# Varying an antibody Fv against an acyl carrier protein

The target was an acyl carrier protein from Bacteroidota. Its binding site was largely helical, a hydrophobic patch bordered by serines and acidic side chains.

Target sequence: MEDKFLSLFREQFMETDIAAINHNTEFRTIGEWSSLLALCVIAMVDENYGVKLSDVDMKSCTRVADIYSIVSSRS

Starting Fv: VH: DVQLQESGPGLVKPSQSLSLTCTVTGYSITRRDLLNWIRQFPGNELEWMGYIIGERVTGYNPSLKSRISITRDTSKNQFFLQLNPVTTEDTATYYCARTDIRYSSFDYWGQGTLVTVSA VL: DIKMTQSPSLMSASPGEKVTMTCSASSSNEYMYWYQQKPRSSPKPWIYLTSNLASGVPARFSGSGSGTSYSLTISSMEAEDAATYYCQQFGFEIVTFGAGTKLEIK

Modelled complex:
Amino acid sequence: MEDKFLSLFREQFMETDIAAINHNTEFRTIGEWSSLLALCVIAMVDENYGVKLSDVDMKSCTRVADIYSIVSSRS
Amino acid sequence: DVQLQESGPGLVKPSQSLSLTCTVTGYSITRRDLLNWIRQFPGNELEWMGYIIGERVTGYNPSLKSRISITRDTSKNQFFLQLNPVTTEDTATYYCARTDIRYSSFDYWGQGTLVTVSA
Amino acid sequence: DIKMTQSPSLMSASPGEKVTMTCSASSSNEYMYWYQQKPRSSPKPWIYLTSNLASGVPARFSGSGSGTSYSLTISSMEAEDAATYYCQQFGFEIVTFGAGTKLEIK
Repeated sequence: MEDKFLSLFREQFMETDIAAINHNTEFRTIGEWSSLLALCVIAMVDENYGVKLSDVDMKSCTRVADIYSIVSSRS
Repeated sequence: DVQLQESGPGLVKPSQSLSLTCTVTGYSITRRDLLNWIRQFPGNELEWMGYIIGERVTGYNPSLKSRISITRDTSKNQFFLQLNPVTTEDTATYYCARTDIRYSSFDYWGQGTLVTVSA
Repeated sequence: DIKMTQSPSLMSASPGEKVTMTCSASSSNEYMYWYQQKPRSSPKPWIYLTSNLASGVPARFSGSGSGTSYSLTISSMEAEDAATYYCQQFGFEIVTFGAGTKLEIK
């Protein structure tokens, strides 16, 4: 479950070496990260987990694992 | 090649609903496609109306949020604008456009469709 | 939210002249986007991420700026450059366009 989330999260990046992205990565430090990429993550979560992440939810997260914690608690 | 094309009625009466379709050709719409409606008023001012990304994640211009709905139909490779109710101040050329997520630019635009709101 | 002031609203230049137009935002964003529009056509991406030229844009164009002040420059005006140029920025929940600079050839 957590490994599936990491794989889906990595898929949102097109220019980043995804091997460098793991559960403890502070995603805003990734150079490709943007508010638009955050929308891609929100859309991916809706499609794969049926969870609607808000702006507030995303702002509460620092690491990839933080996003999954919210997603798993609501799915 | 990627193309976007708007279609719908060119004349709508005040207090009624405006419905437009954007048909995308040249590729299949994906989760990564941030799809927009933008309008241009007779004085040439551009106004971003809203987007859809994924199946149902939307964001709307606050000035329109009570009146606007953007949806998509992946099986038809289309997305839609509904604006209800309209007034004469909604007369504009309506464009659909794609945002390039990596570079944040509107990289593909439709040709535009003029919608006149008149009694 | 972002309020954009684009200046001048109208300008003219002779062939070969250097042209500079500006876009000021009321809040700081890292990137500015520019579009060229000719009559009866949709806007075309012109400059992205402040300084990168879109595909097919002539090398005489450049973009620069940071913070709240950005510019589009044409090093040597050509007749085909006559158009209206719009600046644009993304905010988290809103996209905002400048009012445009109409550039005419003398």

Heavy-chain residues carry the prefix H:, light-chain residues L:, and target residues none. Numbering is sequential along each chain and follows no antibody scheme. All structures and binding outcomes here were computed, not measured.

## Design 1: H:L34N, H:I53V, H:R56Q

Introducing H:L34N, H:I53V and H:R56Q into the starting Fv was predicted to be damaging. Originally, H:L34 lay against L36, H:I53 covered L39, C40 and A43, and H:R56 formed a salt bridge with D46. The variant could not be placed reliably, so lost hydrophobic surface and charge are only plausible causes.

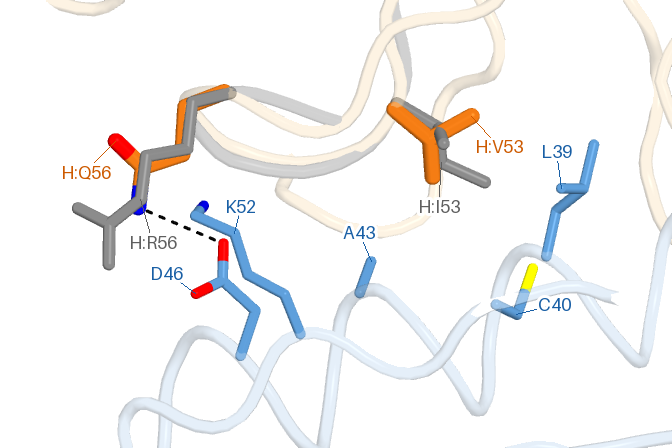
H:I53V and H:R56Q near L39, C40, A43 and D46, with old side chains gray, new ones orange and target residues blue. Only one of the repeated predictions is pictured each time, with dashes for its possible hydrogen bonds; some don't hold up in repeat predictions, and the text doesn't count them.

## Design 2: H:I53Y, H:R56K

The calculation disfavored H:I53Y with H:R56K relative to the start. Tyrosine kept C40 and A43 but lost L39. Lysine, although still positive, did not maintain the bridge to D46, perhaps because it lacks arginine's reach and broad charged tip.

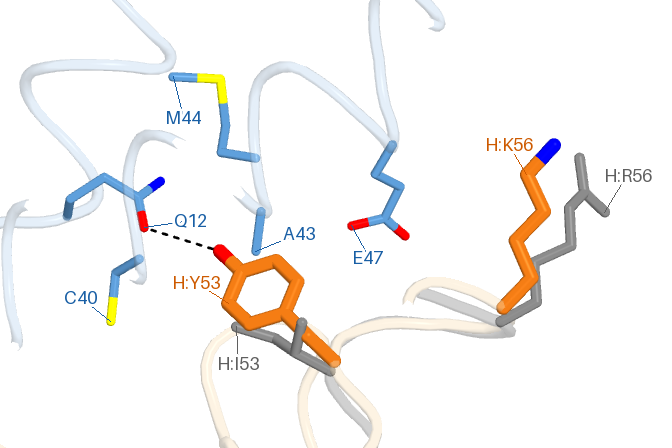
H:I53Y and H:R56K near C40, A43 and E47, with the old binder overlaid on the new pose.

## Design 3: H:R31E, H:I53Y

Pairing H:R31E with H:I53Y was expected to hurt. Glutamate turned a salt bridge with E47 into a meeting of like charges. Tyrosine left L39 and C40, resting on A43 and M44 and hydrogen bonding to Q12. New contacts from H:R56 and H:V57 to E47 apparently did not compensate.

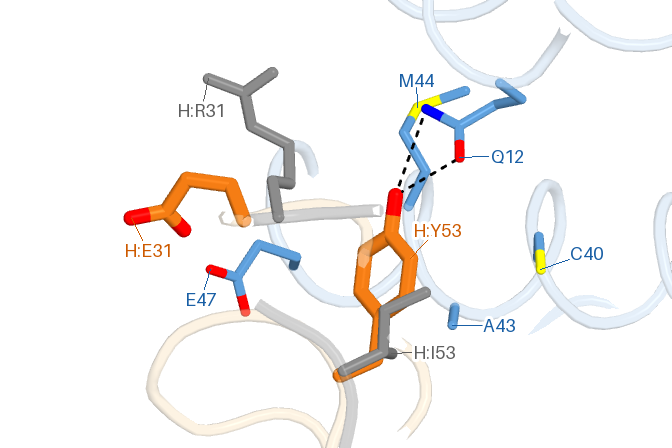
H:I53Y and H:R31E near Q12, M44 and E47, with the old binder overlaid on the new pose.

## Design 4: H:Y51P, H:R102P

H:Y51P and H:R102P were together computed to be unfavorable. The first removed the aromatic contact with L39. The second preserved contact with M14 but gave up the salt bridge to E15. Proline's rigid backbone may have added to the cost.

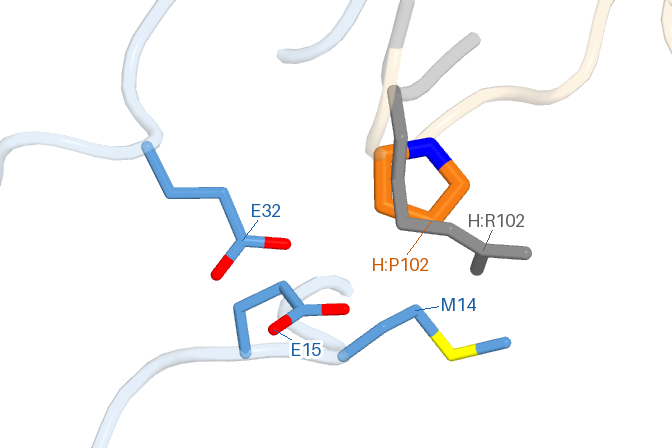
H:R102P beside M14, E15 and E32.

## Design 5: H:R32P, H:Y51L

Combining H:R32P and H:Y51L was predicted to be severely damaging. H:R32 had rested on M14 and donated a hydrogen bond to the Q12 backbone, which proline cannot do, while H:Y51 had met L39. No dependable pose emerged to show whether leucine could stand in for the ring.

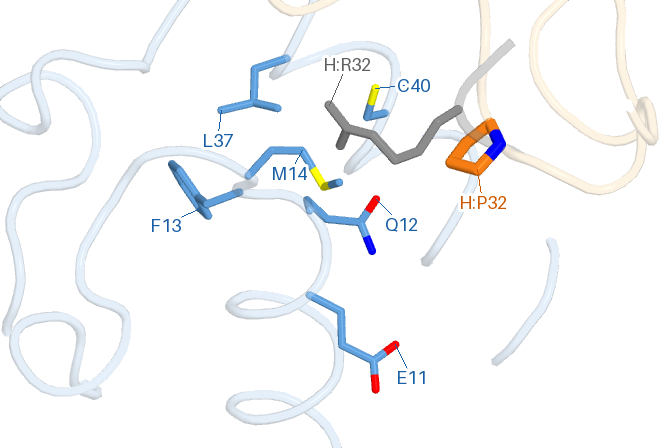
H:R32P near Q12 and M14, with the variant overlaid on the earlier design's pose.

## Design 6: H:R32S, H:R56N

The substitutions H:R32S and H:R56N were disfavored by the calculation. Serine lost Q12 and M14, and asparagine exchanged the D46 salt bridge for a hydrogen bond to K52. Short, neutral side chains seemed poor replacements for these two arginines.

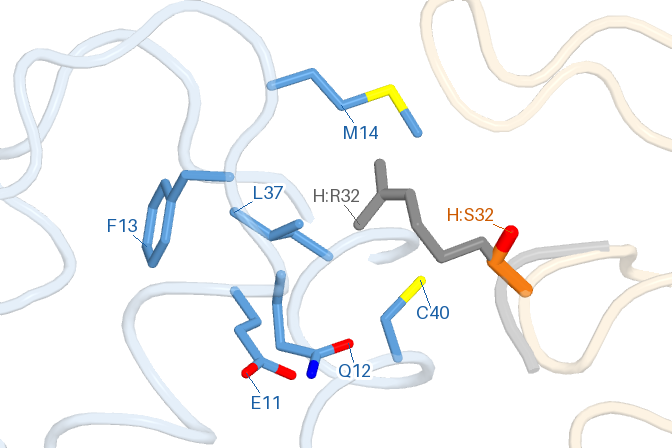
H:R32S near E11, Q12 and M14.

## Design 7: H:I53V, H:R56Y

H:I53V with H:R56Y was expected to hurt greatly. Valine shortened the side chain that had covered L39, C40 and A43, and tyrosine offered D46 no positive charge. The modelled complex was too uncertain to reveal new contacts.

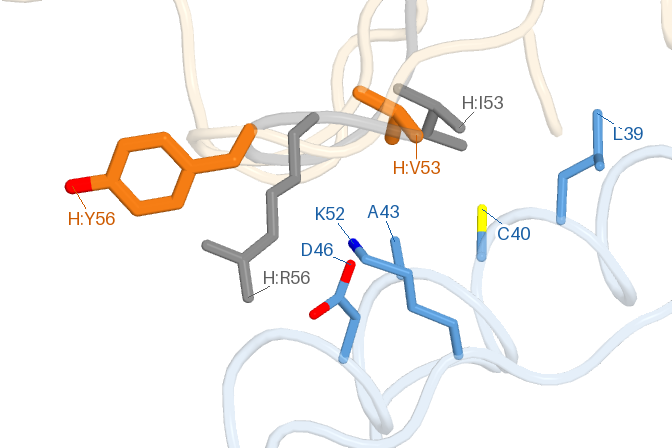
H:I53V and H:R56Y near L39, C40, A43 and D46.

## Design 8: H:Y103P, L:Y31E

H:Y103P with L:Y31E was predicted to be advantageous. H:Y103 had only grazed E15, the proline made no lasting contact, and neither residue at L:31 engaged the target steadily. The contacts therefore did not explain the gain, though proline may have stiffened CDR-H3. Both substitutions were carried forward in the best design so far.

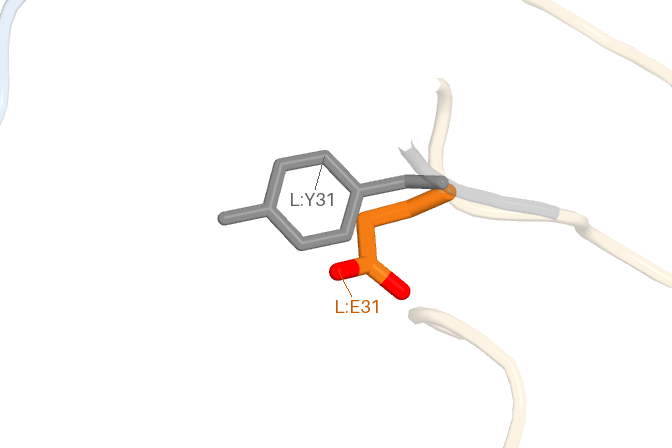
L:Y31E, with no target residue close enough to be drawn.

## Design 9: H:G54E, H:R56G, H:V57I

Against design 8, the set H:G54E, H:R56G and H:V57I was strongly disfavored. H:G54 had skimmed A43, H:R56 had paired with D46, and H:V57 had leaned on both. The new pose was unreliable, but removing a positive charge and adding a negative one near D46 plausibly caused repulsion.

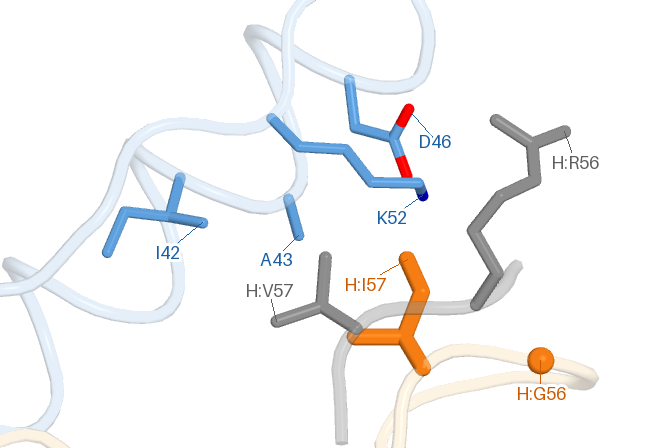
H:V57I and H:R56G near I42, A43 and D46.

## Design 10: H:Y51G, H:G54D

H:Y51G and H:G54D were computed to be highly unfavorable as a pair. Glycine deleted the ring that met L39, while aspartate added bulk and charge where the loop had approached A43. Without a trustworthy pose, either remained a possible cause.

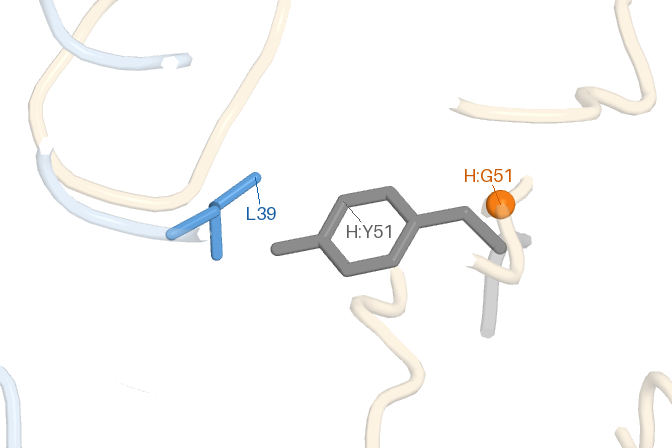
H:Y51G beside L39.

## Design 11: H:R31G, H:E55P, H:T99S

The calculation favored H:R31G, H:E55P and H:T99S over design 8. Glycine surrendered the salt bridge to E47, but H:P55 now rested on that residue, where the glutamate had made no stable contact. H:S99 merely brushed L36. Removing an acid near the acidic rim may have helped, though no substitution was tested alone. All three entered the best design so far.

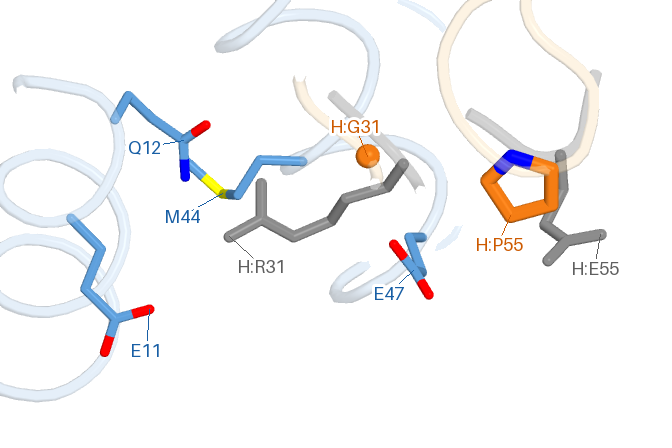
H:R31G and H:E55P near Q12, M44 and E47.

## Design 12: H:R32K, H:G54Q, H:R56K

Adding H:R32K, H:G54Q and H:R56K to design 11 was predicted to be very damaging. In that parent, H:R32 bonded to the E11 backbone and touched C40, while H:R56 bridged to D46. The variant had no credible placement despite its unchanged charge, suggesting that arginine's shape, glycine's small size beside A43, or both mattered.

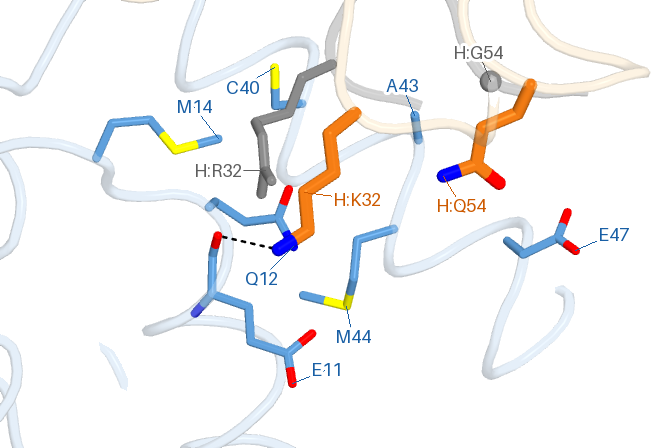
H:R32K and H:G54Q near E11, C40 and A43.

## Design 13: H:S104D, L:E93G

Together, H:S104D and L:E93G were expected to hurt substantially. Locally they looked attractive: aspartate turned a glancing contact with S34 into a hydrogen bond, and glycine removed a like charge near D55. However, H:V57 lost I42, and L:E31 lost the hydrogen bonds it had by then formed with the side chain and backbone of S35. Those losses may have outweighed the gains.

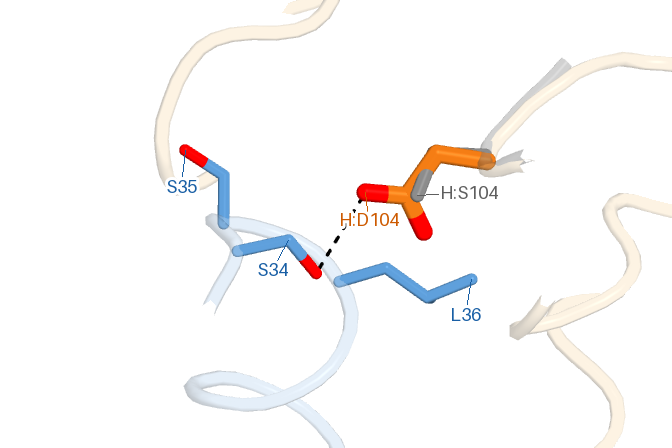
H:S104D beside S34, S35 and L36.

## Design 14: H:P55F, L:F90S

The calculation strongly disfavored H:P55F with L:F90S. Position H:55 still met E47, but L:S90 only grazed S35, whereas the phenylalanine had covered S35, L36 and L39. L:F92 also lost M58. Reduced hydrophobic packing by CDR-L3 was the likelier explanation.

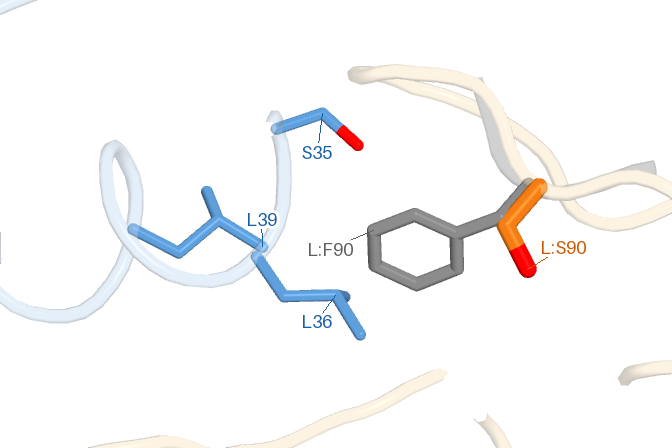
L:F90S beside S35, L36 and L39.

## Design 15: H:D100S, L:F90M, L:F92L

H:D100S, L:F90M and L:F92L were predicted to be tolerated, leaving the result about level with design 11. Position H:100 skimmed L36 before and after. L:M90 traded the ring's packing for a hydrogen bond from its backbone to S35. L:L92 kept A38 and D55 while exchanging I42 and M58 for S35 and L39. Design 11 remained the best design so far.

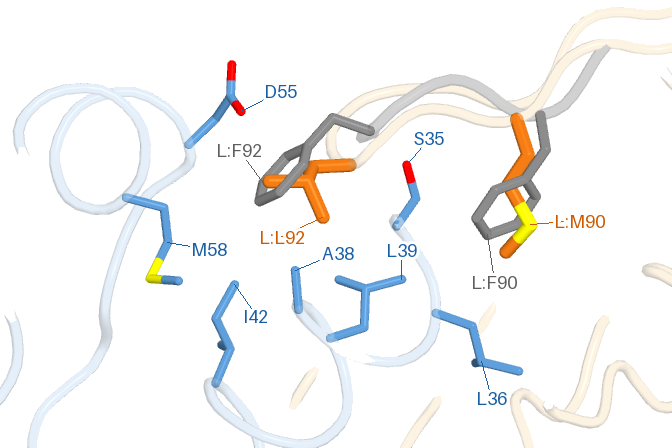
L:F92L and L:F90M near S35, A38, L39 and D55.

## Design 16: L:F90M, L:F92L

Applied alone to design 11, L:F90M and L:F92L were computed to be favorable. Methionine settled against L36, leucine again met S35, A38, L39 and D55, and H:P103 gained contact with E15. These nonaromatic hydrophobic side chains may have fitted the helix better than two rings. Design 15 differed only by H:D100S, which implied that the aspartate was worth keeping despite its faint contact. Both light-chain substitutions were carried forward.

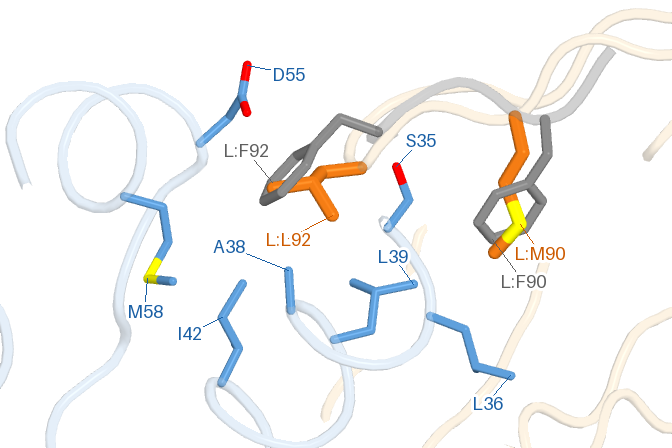
L:F92L and L:F90M near S35, L36, A38 and L39.

## Design 17: H:P55K, L:M32L, L:T50I

Relative to design 16, H:P55K, L:M32L and L:T50I were expected to make little difference. Lysine lay against E47 as proline had, without forming a salt bridge, and neither light-chain position engaged the target. H:R102 gained a bridge to E15, while H:P103 lost E15 and L:M90 lost L36. These shifts may have cancelled out, and the substitutions were not kept.

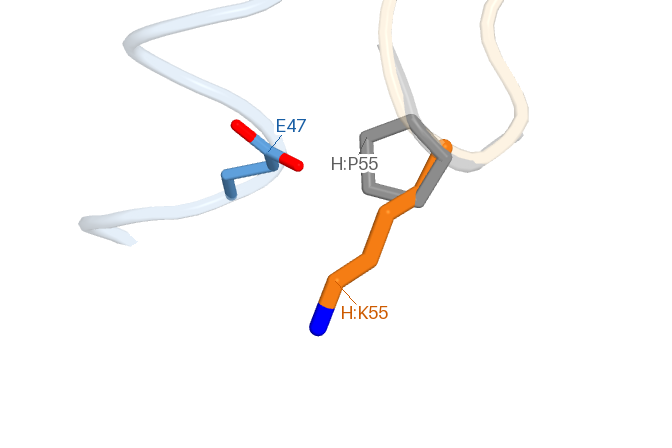
H:P55K beside E47.

## Design 18: H:V57Y, L:M90R

H:V57Y with L:M90R was predicted to be highly damaging. Tyrosine retained I42 and A43 but lost D46. Arginine gave up L36 and only brushed S35 and L39, and L:L92 lost S35. Although heavy-chain arginines gained polar contacts, a charge beside the hydrophobic patch or extra bulk at H:57 probably cost more.

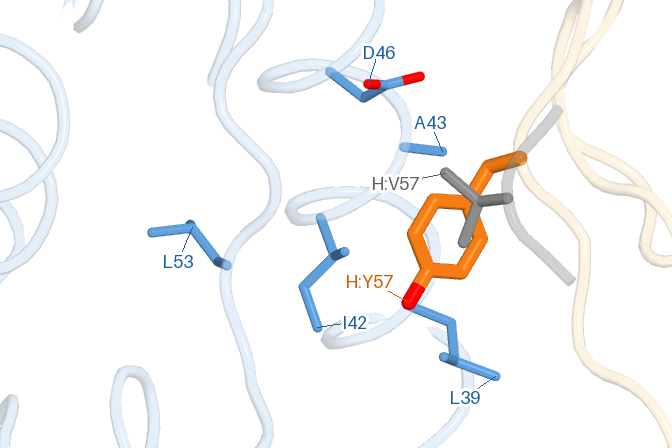
H:V57Y near I42, A43 and D46.

## The resulting Fv

Design 16 was the best overall and was strongly favored over the start, although its predicted interface was only moderately confident. It carried H:R31G, H:E55P, H:T99S, H:Y103P, L:Y31E, L:F90M and L:F92L.

Final Fv: VH: DVQLQESGPGLVKPSQSLSLTCTVTGYSITGRDLLNWIRQFPGNELEWMGYIIGPRVTGYNPSLKSRISITRDTSKNQFFLQLNPVTTEDTATYYCARSDIRPSSFDYWGQGTLVTVSA VL: DIKMTQSPSLMSASPGEKVTMTCSASSSNEEMYWYQQKPRSSPKPWIYLTSNLASGVPARFSGSGSGTSYSLTISSMEAEDAATYYCQQMGLEIVTFGAGTKLEIK

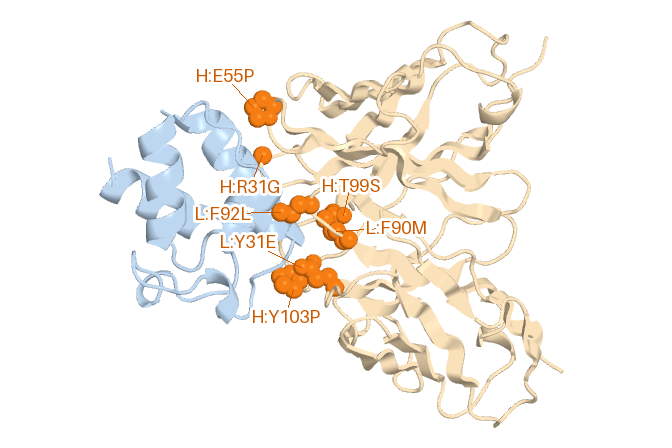
The final complex, with the target pale blue, the binder pale orange and side chains that differ from the start as orange spheres.

## What this target wants from a binder

The predictions favored hydrophobic coverage of the target helix from L36 to A43, supplied by H:L34, H:Y51, H:I53, H:V57, H:I101, L:M90 and L:L92. In CDR-L3, methionine and leucine together were preferred to two phenylalanines.

Around this core, they favored arginine at H:56 for D46 and at H:32 for the backbone near E11. Every design replacing either fared worse, even with lysine, though always alongside other substitutions. The best model also had L:E31 hydrogen bonding to S35, H:R102 against M14, and prolines at H:55 and H:103 against E47 and E15.

The calculations argued against combinations that enlarged H:G54, replaced H:Y51 or H:I53, put serine or arginine at L:90, or pointed an acid at E47. They also disfavored designs that gained polar contacts while losing packing on the central helix.